Nanobody variants against a Caulobacteraceae 4-oxalocrotonate tautomerase

A glycine set within a helix was the most distinctive residue of this site on 4-oxalocrotonate tautomerase from Caulobacteraceae. With no side chain to shield it, its backbone lay open to the nanobody, next to an alanine and a leucine. Every structure and binding outcome here came from prediction, and none was measured.

Target sequence: MPSTLISTRQGWIQDPQALFDAVQSALTESIGTPPQARHLRLAEHPASHFNSGPGESDRYTELQITLFSGRTDEMKQALFAAVKRNLGALGLAEADIKVILIEAPRENWS

Starting nanobody: DVQLVESGGGLVQAGGSLRLSCAASGFTLSDYNMYWGRQAPGKGREWVSGIGSDSSYAAYASSVKGRFTISRDNAKNTLYLQMNNLKPEDTALYYCARLNDNRFAKDPDYWGQGTQVTVSS

Folding the sequences together gives this model.
Amino acid sequence: MPSTLISTRQGWIQDPQALFDAVQSALTESIGTPPQARHLRLAEHPASHFNSGPGESDRYTELQITLFSGRTDEMKQALFAAVKRNLGALGLAEADIKVILIEAPRENWS
Amino acid sequence: DVQLVESGGGLVQAGGSLRLSCAASGFTLSDYNMYWGRQAPGKGREWVSGIGSDSSYAAYASSVKGRFTISRDNAKNTLYLQMNNLKPEDTALYYCARLNDNRFAKDPDYWGQGTQVTVSS
């Protein structure tokens, strides 16, 4: 069951639930996560505690998704594509979306 | 010239329905992510619903989810917003907008003049 941390700059997200819906839908579509298995957090950083890299805007958004080891490369690529597509419907540019997968074997989960 | 023209607004009783249309010209609608926004008097712009360029995902603000449906007809180059179970809080000027695909898409690069929706209690 994935645990997702979404990090971005404070002040621009109007509807965190719409963001969570978009990310959860991507998880369900790509890796089969049950729609009710929602473990999402939003961390908004004050502008003084946030920066973005070259090619990124002040809406840069990083998703750290911790999940069980063992998904195929195809499933991971589908997850990246689905997140980018779904967040695009919210108005995020592709260059502002970074997804990082953190795999852990089942024995490292409580 | 890129142009977006909204229509379908009006006065409606609470619980009623309206369908808004946004006719696009000067570009191919299916090449862009599009959204509907709204602005109540004296308030800032509020994002309402967005749809991806291939229509594979539609997103909704929590306040309208389950009541509003965004769609597009690429043959007519037209974006729609079906609004059901309208509430007085939905009263606003509704506008459609084209999302810029560049890295700095904070605001849409084009939006229409809007169509007024007024919901009476």

Residues were numbered sequentially along each chain, without an antibody scheme. The glycine, target G88, made a backbone hydrogen bond with N33 in the binder's CDR1. In CDR2, Y57 rested on helical target residues and S56 bonded to target R85, while CDR3 reached loops at target G55, S57 and G91. The framework also took part, with R45, W47, S62 and K65 meeting the target between Q14 and D21. This nanobody was the first working design, and all mutations were made in the binder.

Trial 1. S30R changed a CDR1 serine with no lasting target contact. Y57F removed the hydroxyl from the tyrosine that lay against target A22, S25 and N86 and hydrogen-bonded to the A22 backbone. The pair underperformed the start badly in silico, and no reliable binding pose emerged. Loss of that hydrogen bond was a plausible cause, though the arginine could have contributed.

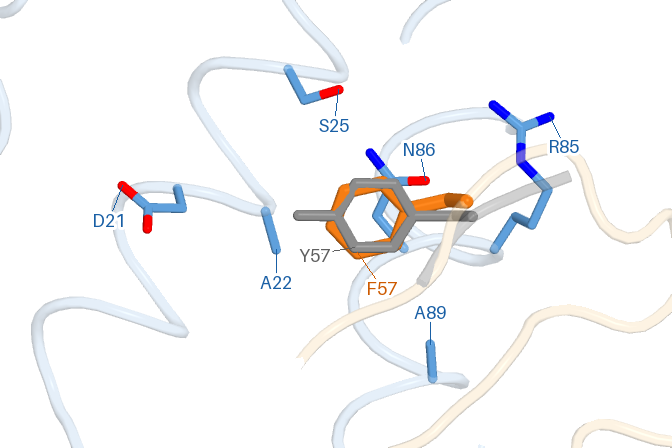
Y57F is shown near target A22, S25 and N86, with the old side chain in gray, the new one in orange and target residues in blue. Each close-up shows one of several predicted models, with close polar atoms joined by dashes; a bond that most other predictions lack is treated as absent in the text.

Trial 2. Y35H replaced a CDR1 tyrosine that had no consistent partner, and F104Y added a hydroxyl to a CDR3 ring resting on target S57. This variant outperformed the start by a wide margin in silico and became the working design. H35 hydrogen-bonded to the backbone of target A89, and Y104 lay against target G55 and A95. Binder D107 gained a salt bridge to target R59, while L99 left target G91. The new polar contacts may have seated the loops better, but neither mutation could be credited alone.

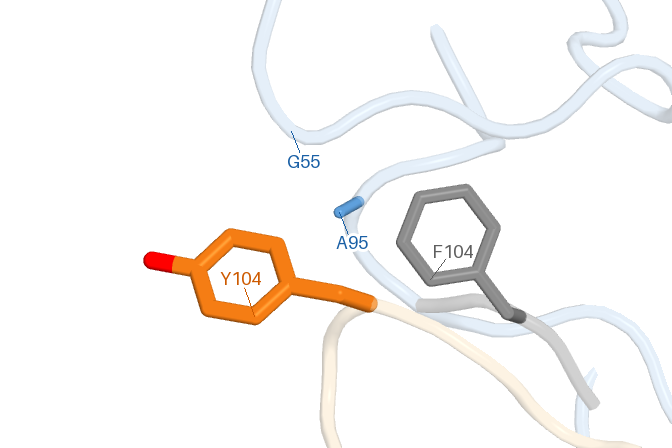
F104Y is shown beside target G55 and A95, with the old binder laid onto the new pose.

Trial 3. G52V put a side chain on a CDR2 glycine that only grazed target A89. In silico it outperformed the working design, and it was carried forward. V52 packed against target R85 and A89, Y57 also reached A89, L99 regained target G91, and the K106 backbone bonded to target R59, although S56 stopped packing against R85. The valine probably filled a small gap between the alanine's methyl group and the arginine's aliphatic stem.

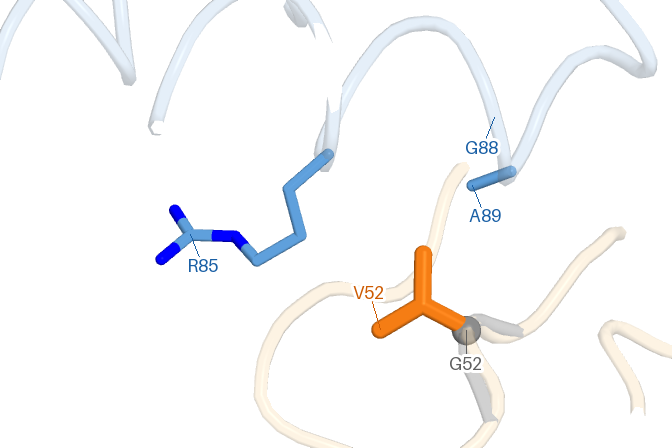
G52V is shown with target R85, G88 and A89.

Trial 4. V52Y enlarged the valine lying against target R85 and A89, while Y57H shortened the ring that spanned target A22, S25, N86 and A89. The result underperformed severely in silico and could not be placed on the target with confidence. Tyrosine may have been too large for position 52, or histidine too short to reach the A22 backbone.

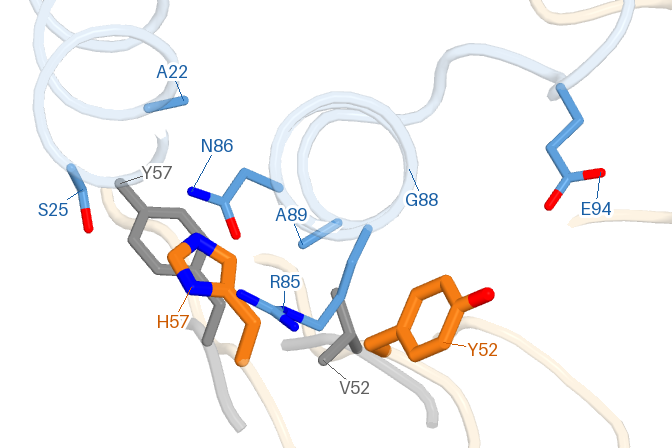
Y57H and V52Y are shown among target A22, S25, R85, N86 and A89.

Trial 5. Two small CDR2 residues grew: G50K where glycine skimmed target A89, and A59L where alanine met target L90. Together they underperformed by a long way in silico, leaving no trustworthy model of the complex. Both sites were already close to the helix, so crowding seemed likely, perhaps with the added cost of burying a charge.

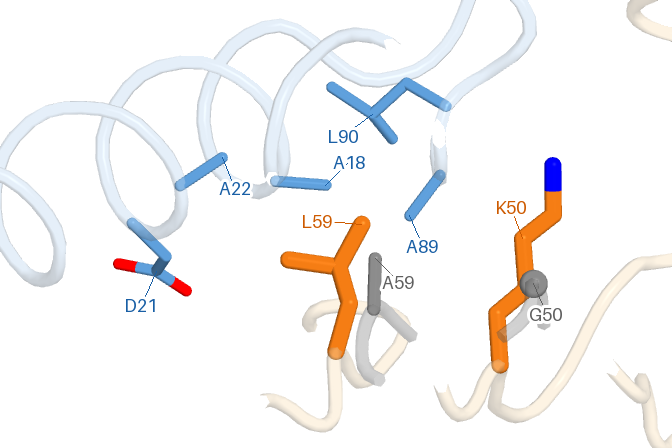
A59L and G50K are shown near target A18, A22, A89 and L90.

Trial 6. D101E lengthened a CDR3 acid that had no regular contact with the target. It ran level with the working design in silico and was not kept. E101 found no partner either, as might be expected of a charge facing solvent. Elsewhere S56 regained packing against target R85, and L99 lost target G91.

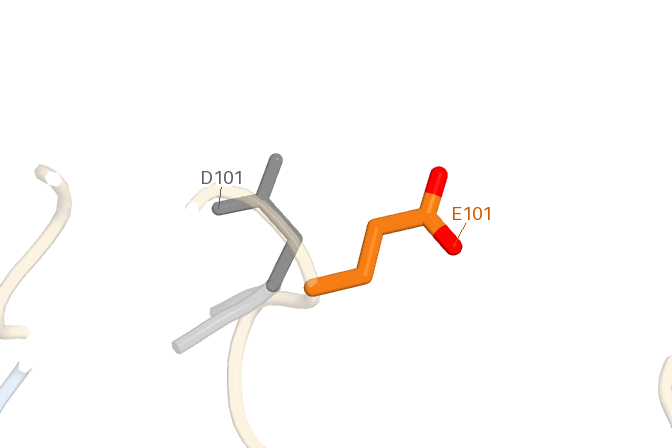
D101E is shown with no target residue close enough to be drawn.

Trial 7. N33W replaced the asparagine bonded to the backbone of target G88, and R103T shortened a CDR3 arginine that brushed target A93 and A95. In silico the variant underperformed heavily. W33 leaned on G88 without the hydrogen bond, and T103 made a backbone-to-backbone bond with A95. In CDR2, S56 lost its bond to target R85 and Y57 its bond to target A22. The new contacts apparently did not repay those lost along the helices.

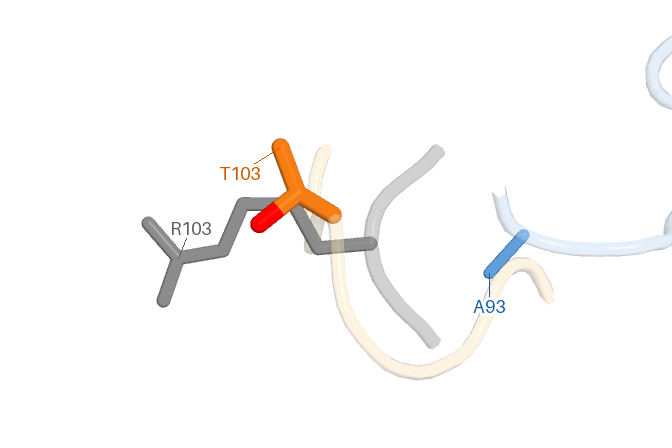
R103T is shown beside target A93.

Trial 8. G50M and, in CDR3, A105V enlarged residues in slight contact with target A89 and A93, respectively. They greatly underperformed the working design in silico, and the binding pose was uncertain. Since methionine is uncharged, bulk was a simpler explanation than charge for both results at position 50, though each had a second mutation alongside.

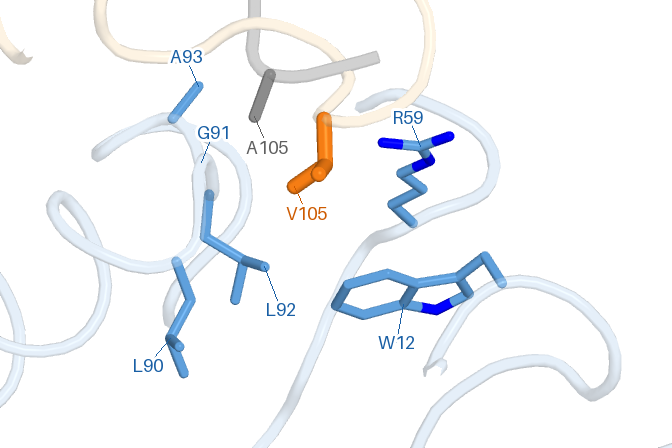
A105V is shown near target G91, L92 and A93, with the variant laid onto the earlier design's pose.

Trial 9. V52T introduced a hydroxyl where valine met target R85 and A89, and Y104E replaced a ring that by now only brushed target A93. Performance in silico was essentially unchanged, so the working design stood. T52 kept both contacts, E104 held none steadily, and Y57 slipped off A89. A compact, branched shape seemed sufficient at 52, and the ring at 104 looked dispensable in this setting.

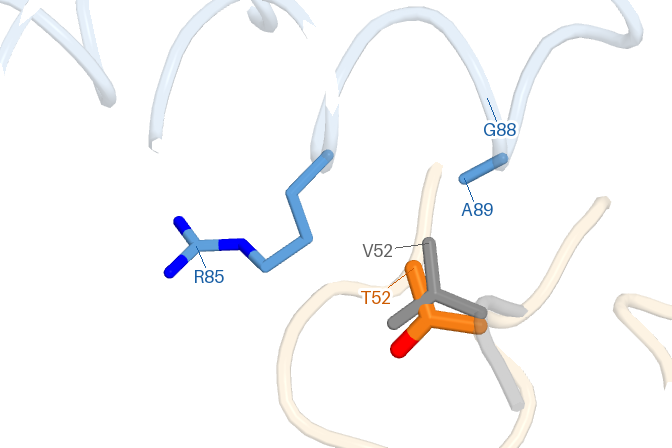
V52T is shown with target R85, G88 and A89.

Trial 10. H35Y restored tyrosine in place of the histidine bonded to the backbone of target A89, and A105S altered the alanine that grazed target A93. The variant roughly matched the working design in silico and was set aside. Y35 bonded to the backbone of target G88 and packed against target A89 and G91, while W47 took up a bond to the A89 backbone. S105 had no stable partner. One set of backbone bonds may have substituted for another.

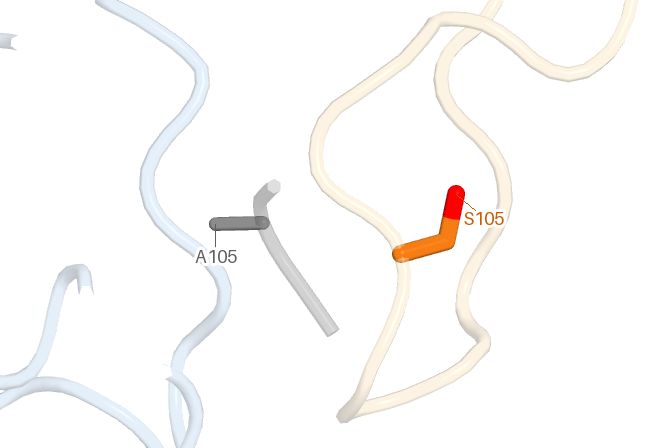
A105S is shown with the old binder laid onto the new pose and no target residue near enough to draw.

Trial 11. G50V and I51T changed adjacent CDR2 residues, each in marginal contact with target A89. This combination underperformed sharply in silico. V50 packed against A89 and T51 made no steady contact, but the pose shifted, and N33, H35 and W47 lost their hydrogen bonds to target G88, A89 and Q14, respectively. The valine probably acted as a wedge, making its own contact at its neighbours' expense.

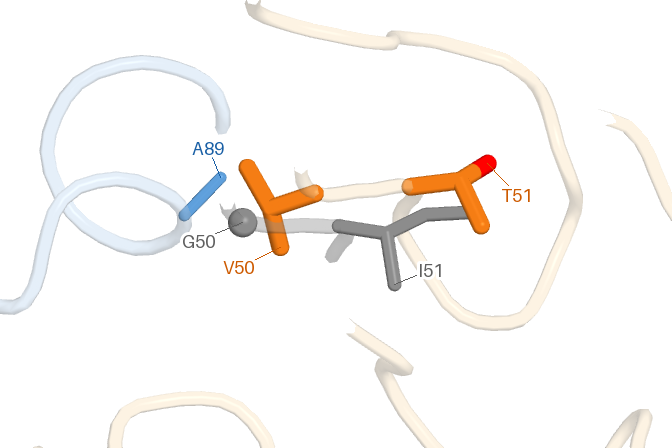
G50V and I51T are shown beside target A89.

Trial 12. A59F placed a ring where alanine sat against target L90, and D107Y placed another where a CDR3 aspartate now only skirted target R59. In silico the pair fell far below the working design, with no dependable pose. As with leucine, the space at 59 may have been too tight, although an effect of losing the acid could not be excluded.

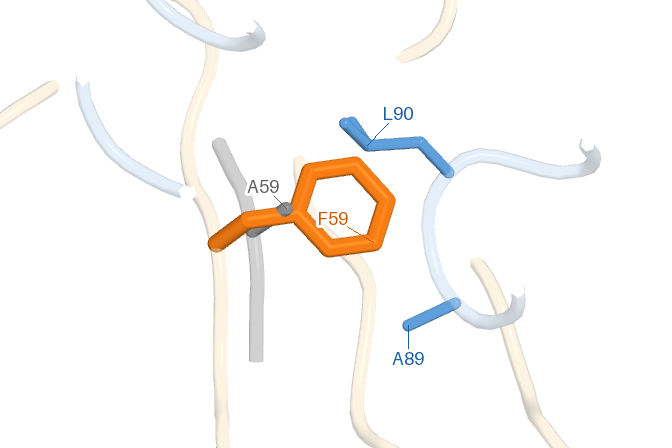
A59F is shown with target A89 and L90.

Trial 13. N33D and S56L replaced two hydrogen-bonding residues, partners of the target's G88 backbone and R85, respectively. The variant underperformed by a large margin in silico. Both bonds gave way to glancing contacts, and W47 lost its bond to target Q14. Aspartate lacks the amide that can donate to a backbone carbonyl, and a leucine side chain cannot hydrogen-bond, so either change could have explained the decline.

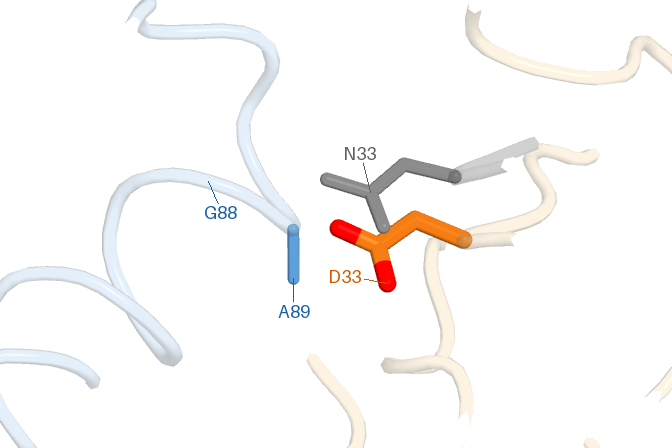
N33D is shown beside target G88 and A89.

Trial 14. V52Y, at the contact with target R85 and A89, was paired with Y57N, at the ring covering target A22, S25, N86 and A89. These strongly underperformed in silico, and no convincing complex was predicted. The likely reasons were those of trial 4: too much volume at 52, too little reach at 57, or both.

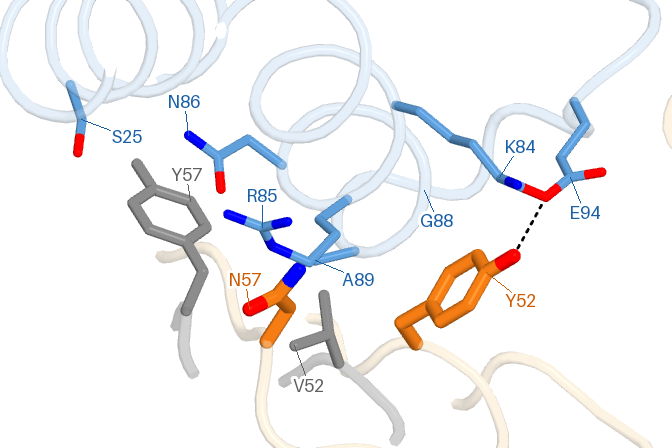
Y57N and V52Y are shown among target S25, R85, N86 and A89.

Trial 15. G50H came with I51T, altering the two neighbours at the edge of target A89. The variant underperformed drastically in silico and had no well-defined pose. Every side chain tried at 50 had now accompanied a large decline, whatever its chemistry, which suggested a lack of room even though none was tested alone.

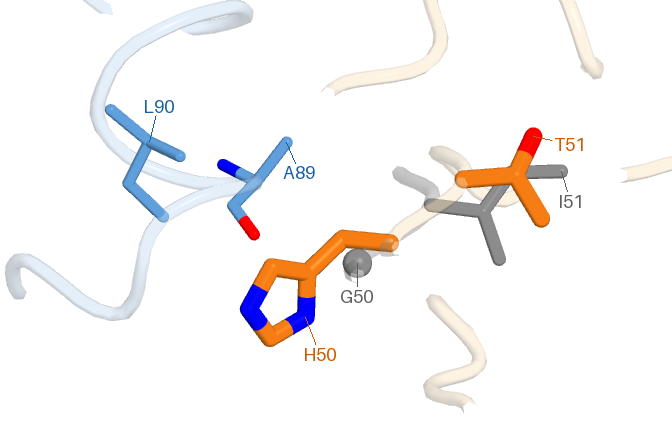
G50H and I51T are shown with target A89 and L90.

Trial 16. Y57K and A59K put lysines in place of the tyrosine bonded to target A22 and the alanine against target L90. In silico they underperformed the working design by far, and the binder's placement was unreliable. Long, charged chains were presumably poor substitutes for a flat ring and a methyl group against these helices.

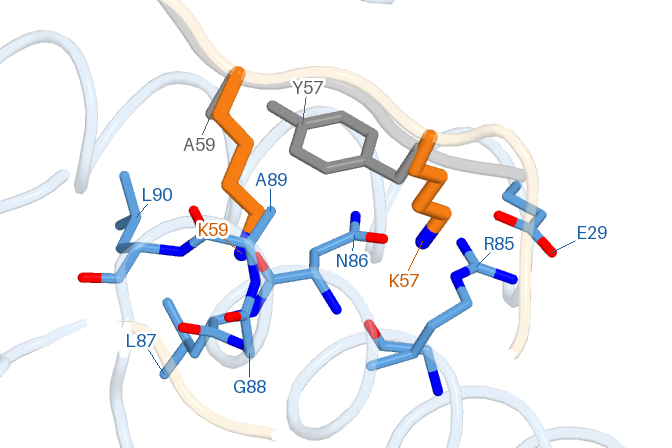
Y57K and A59K are shown near target R85, N86, A89 and L90, with the variant laid onto the earlier design's pose.

Trial 17. H35S shortened the histidine bonded to target A89. K106F replaced a CDR3 lysine that lay against target S57 and R59, formed a salt bridge with target D58 and bonded through its backbone to R59. The variant came out about even in silico and was not adopted. S35 had no lasting contact, F106 only brushed target R59 and L90, and Y104 gained target S57. The contacts did not explain why so much could be lost at so little cost.

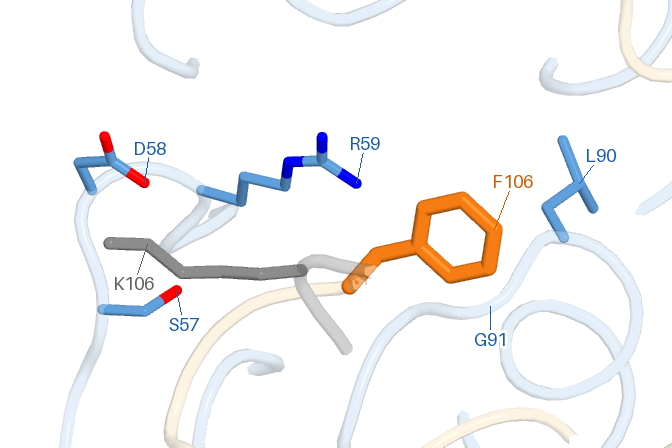
K106F is shown near target S57, D58, R59 and L90.

Trial 18. N102L and D109F made two CDR3 positions hydrophobic, where the asparagine had grazed target A93 and the aspartate had no steady partner. The pair outperformed the working design in silico and replaced it. L102 made no regular contact, but F109 lay on target G91. N33 gained packing against target G88, and H35 against target A89 and L90, while S56 and K106 lost their hydrogen bonds. A ring covering exposed glycine backbone was a reasonable explanation, though its effect was not separated from the leucine's.

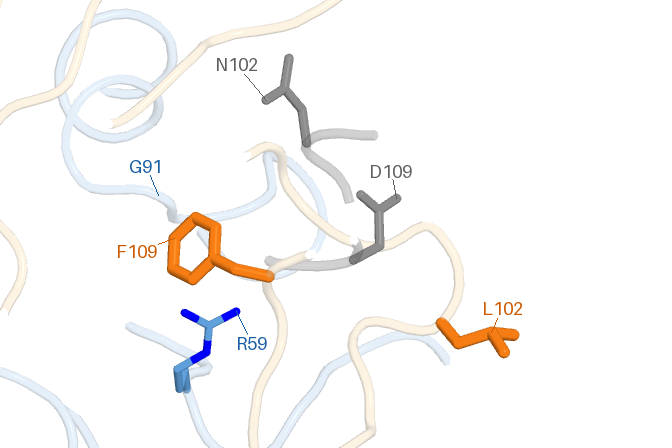
D109F and N102L are shown with target R59 and G91, with the old binder laid onto the new pose.

Trial 19. P108D exchanged a CDR3 proline resting against target R59 for an acid. It underperformed in silico and was dropped. D108 formed no steady contact, despite the nearby arginine. R103 and Y104 lost their bonds to the backbone of target G55, and R103 its salt bridge to target D96, although S56 and A59 picked up contacts. Proline's rigidity had probably helped hold the loop in shape.

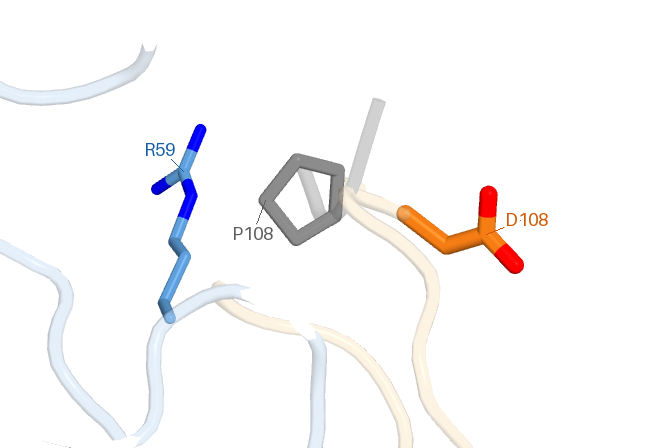
P108D is shown beside target R59.

The best design overall came from trial 18 and carried Y35H, G52V, N102L, F104Y and D109F. It far outperformed the start in silico, and its interface was predicted with confidence.

Final nanobody: DVQLVESGGGLVQAGGSLRLSCAASGFTLSDYNMHWGRQAPGKGREWVSGIVSDSSYAAYASSVKGRFTISRDNAKNTLYLQMNNLKPEDTALYYCARLNDLRYAKDPFYWGQGTQVTVSS

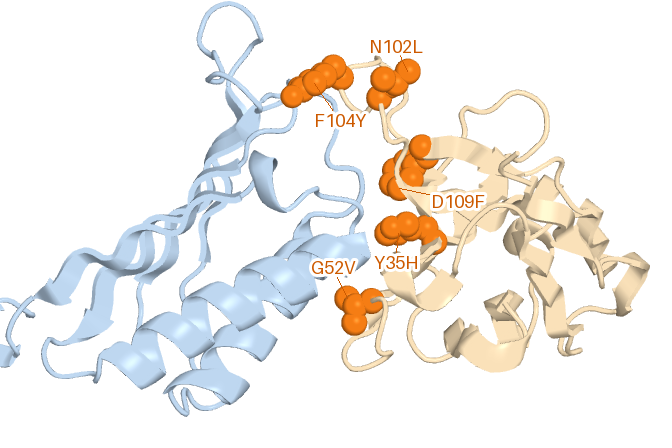
The final complex is shown with the target in pale blue, the binder in pale orange and the side chains that differ from the start as orange spheres.

The predictions favored a binder that fitted closely around the target's R85 to L90 stretch and hydrogen-bonded to exposed backbone. That meant asparagine at binder position 33 for target G88, tyrosine at 57 to bridge the helices and reach target A22, and a small branched residue, valine or threonine, at 52 against target R85 and A89. Histidine at 35 bonded to A89, though variants with tyrosine or serine did about as well. Framework residues R45, W47, S62 and K65 held the target's Q14 to D21 region but were never varied.

In CDR3, the predictions favored proline at 108 against target R59, and phenylalanine at 109 over target G91 together with leucine at 102. R103 and Y104 reached target G55 in the final model, although position 104, like 101 and 106, had tolerated change earlier. The models argued against any side chain at 50, bulk at 52 or 59, and replacement of N33 or Y57, with the caution that all of those inferences rested on paired mutations.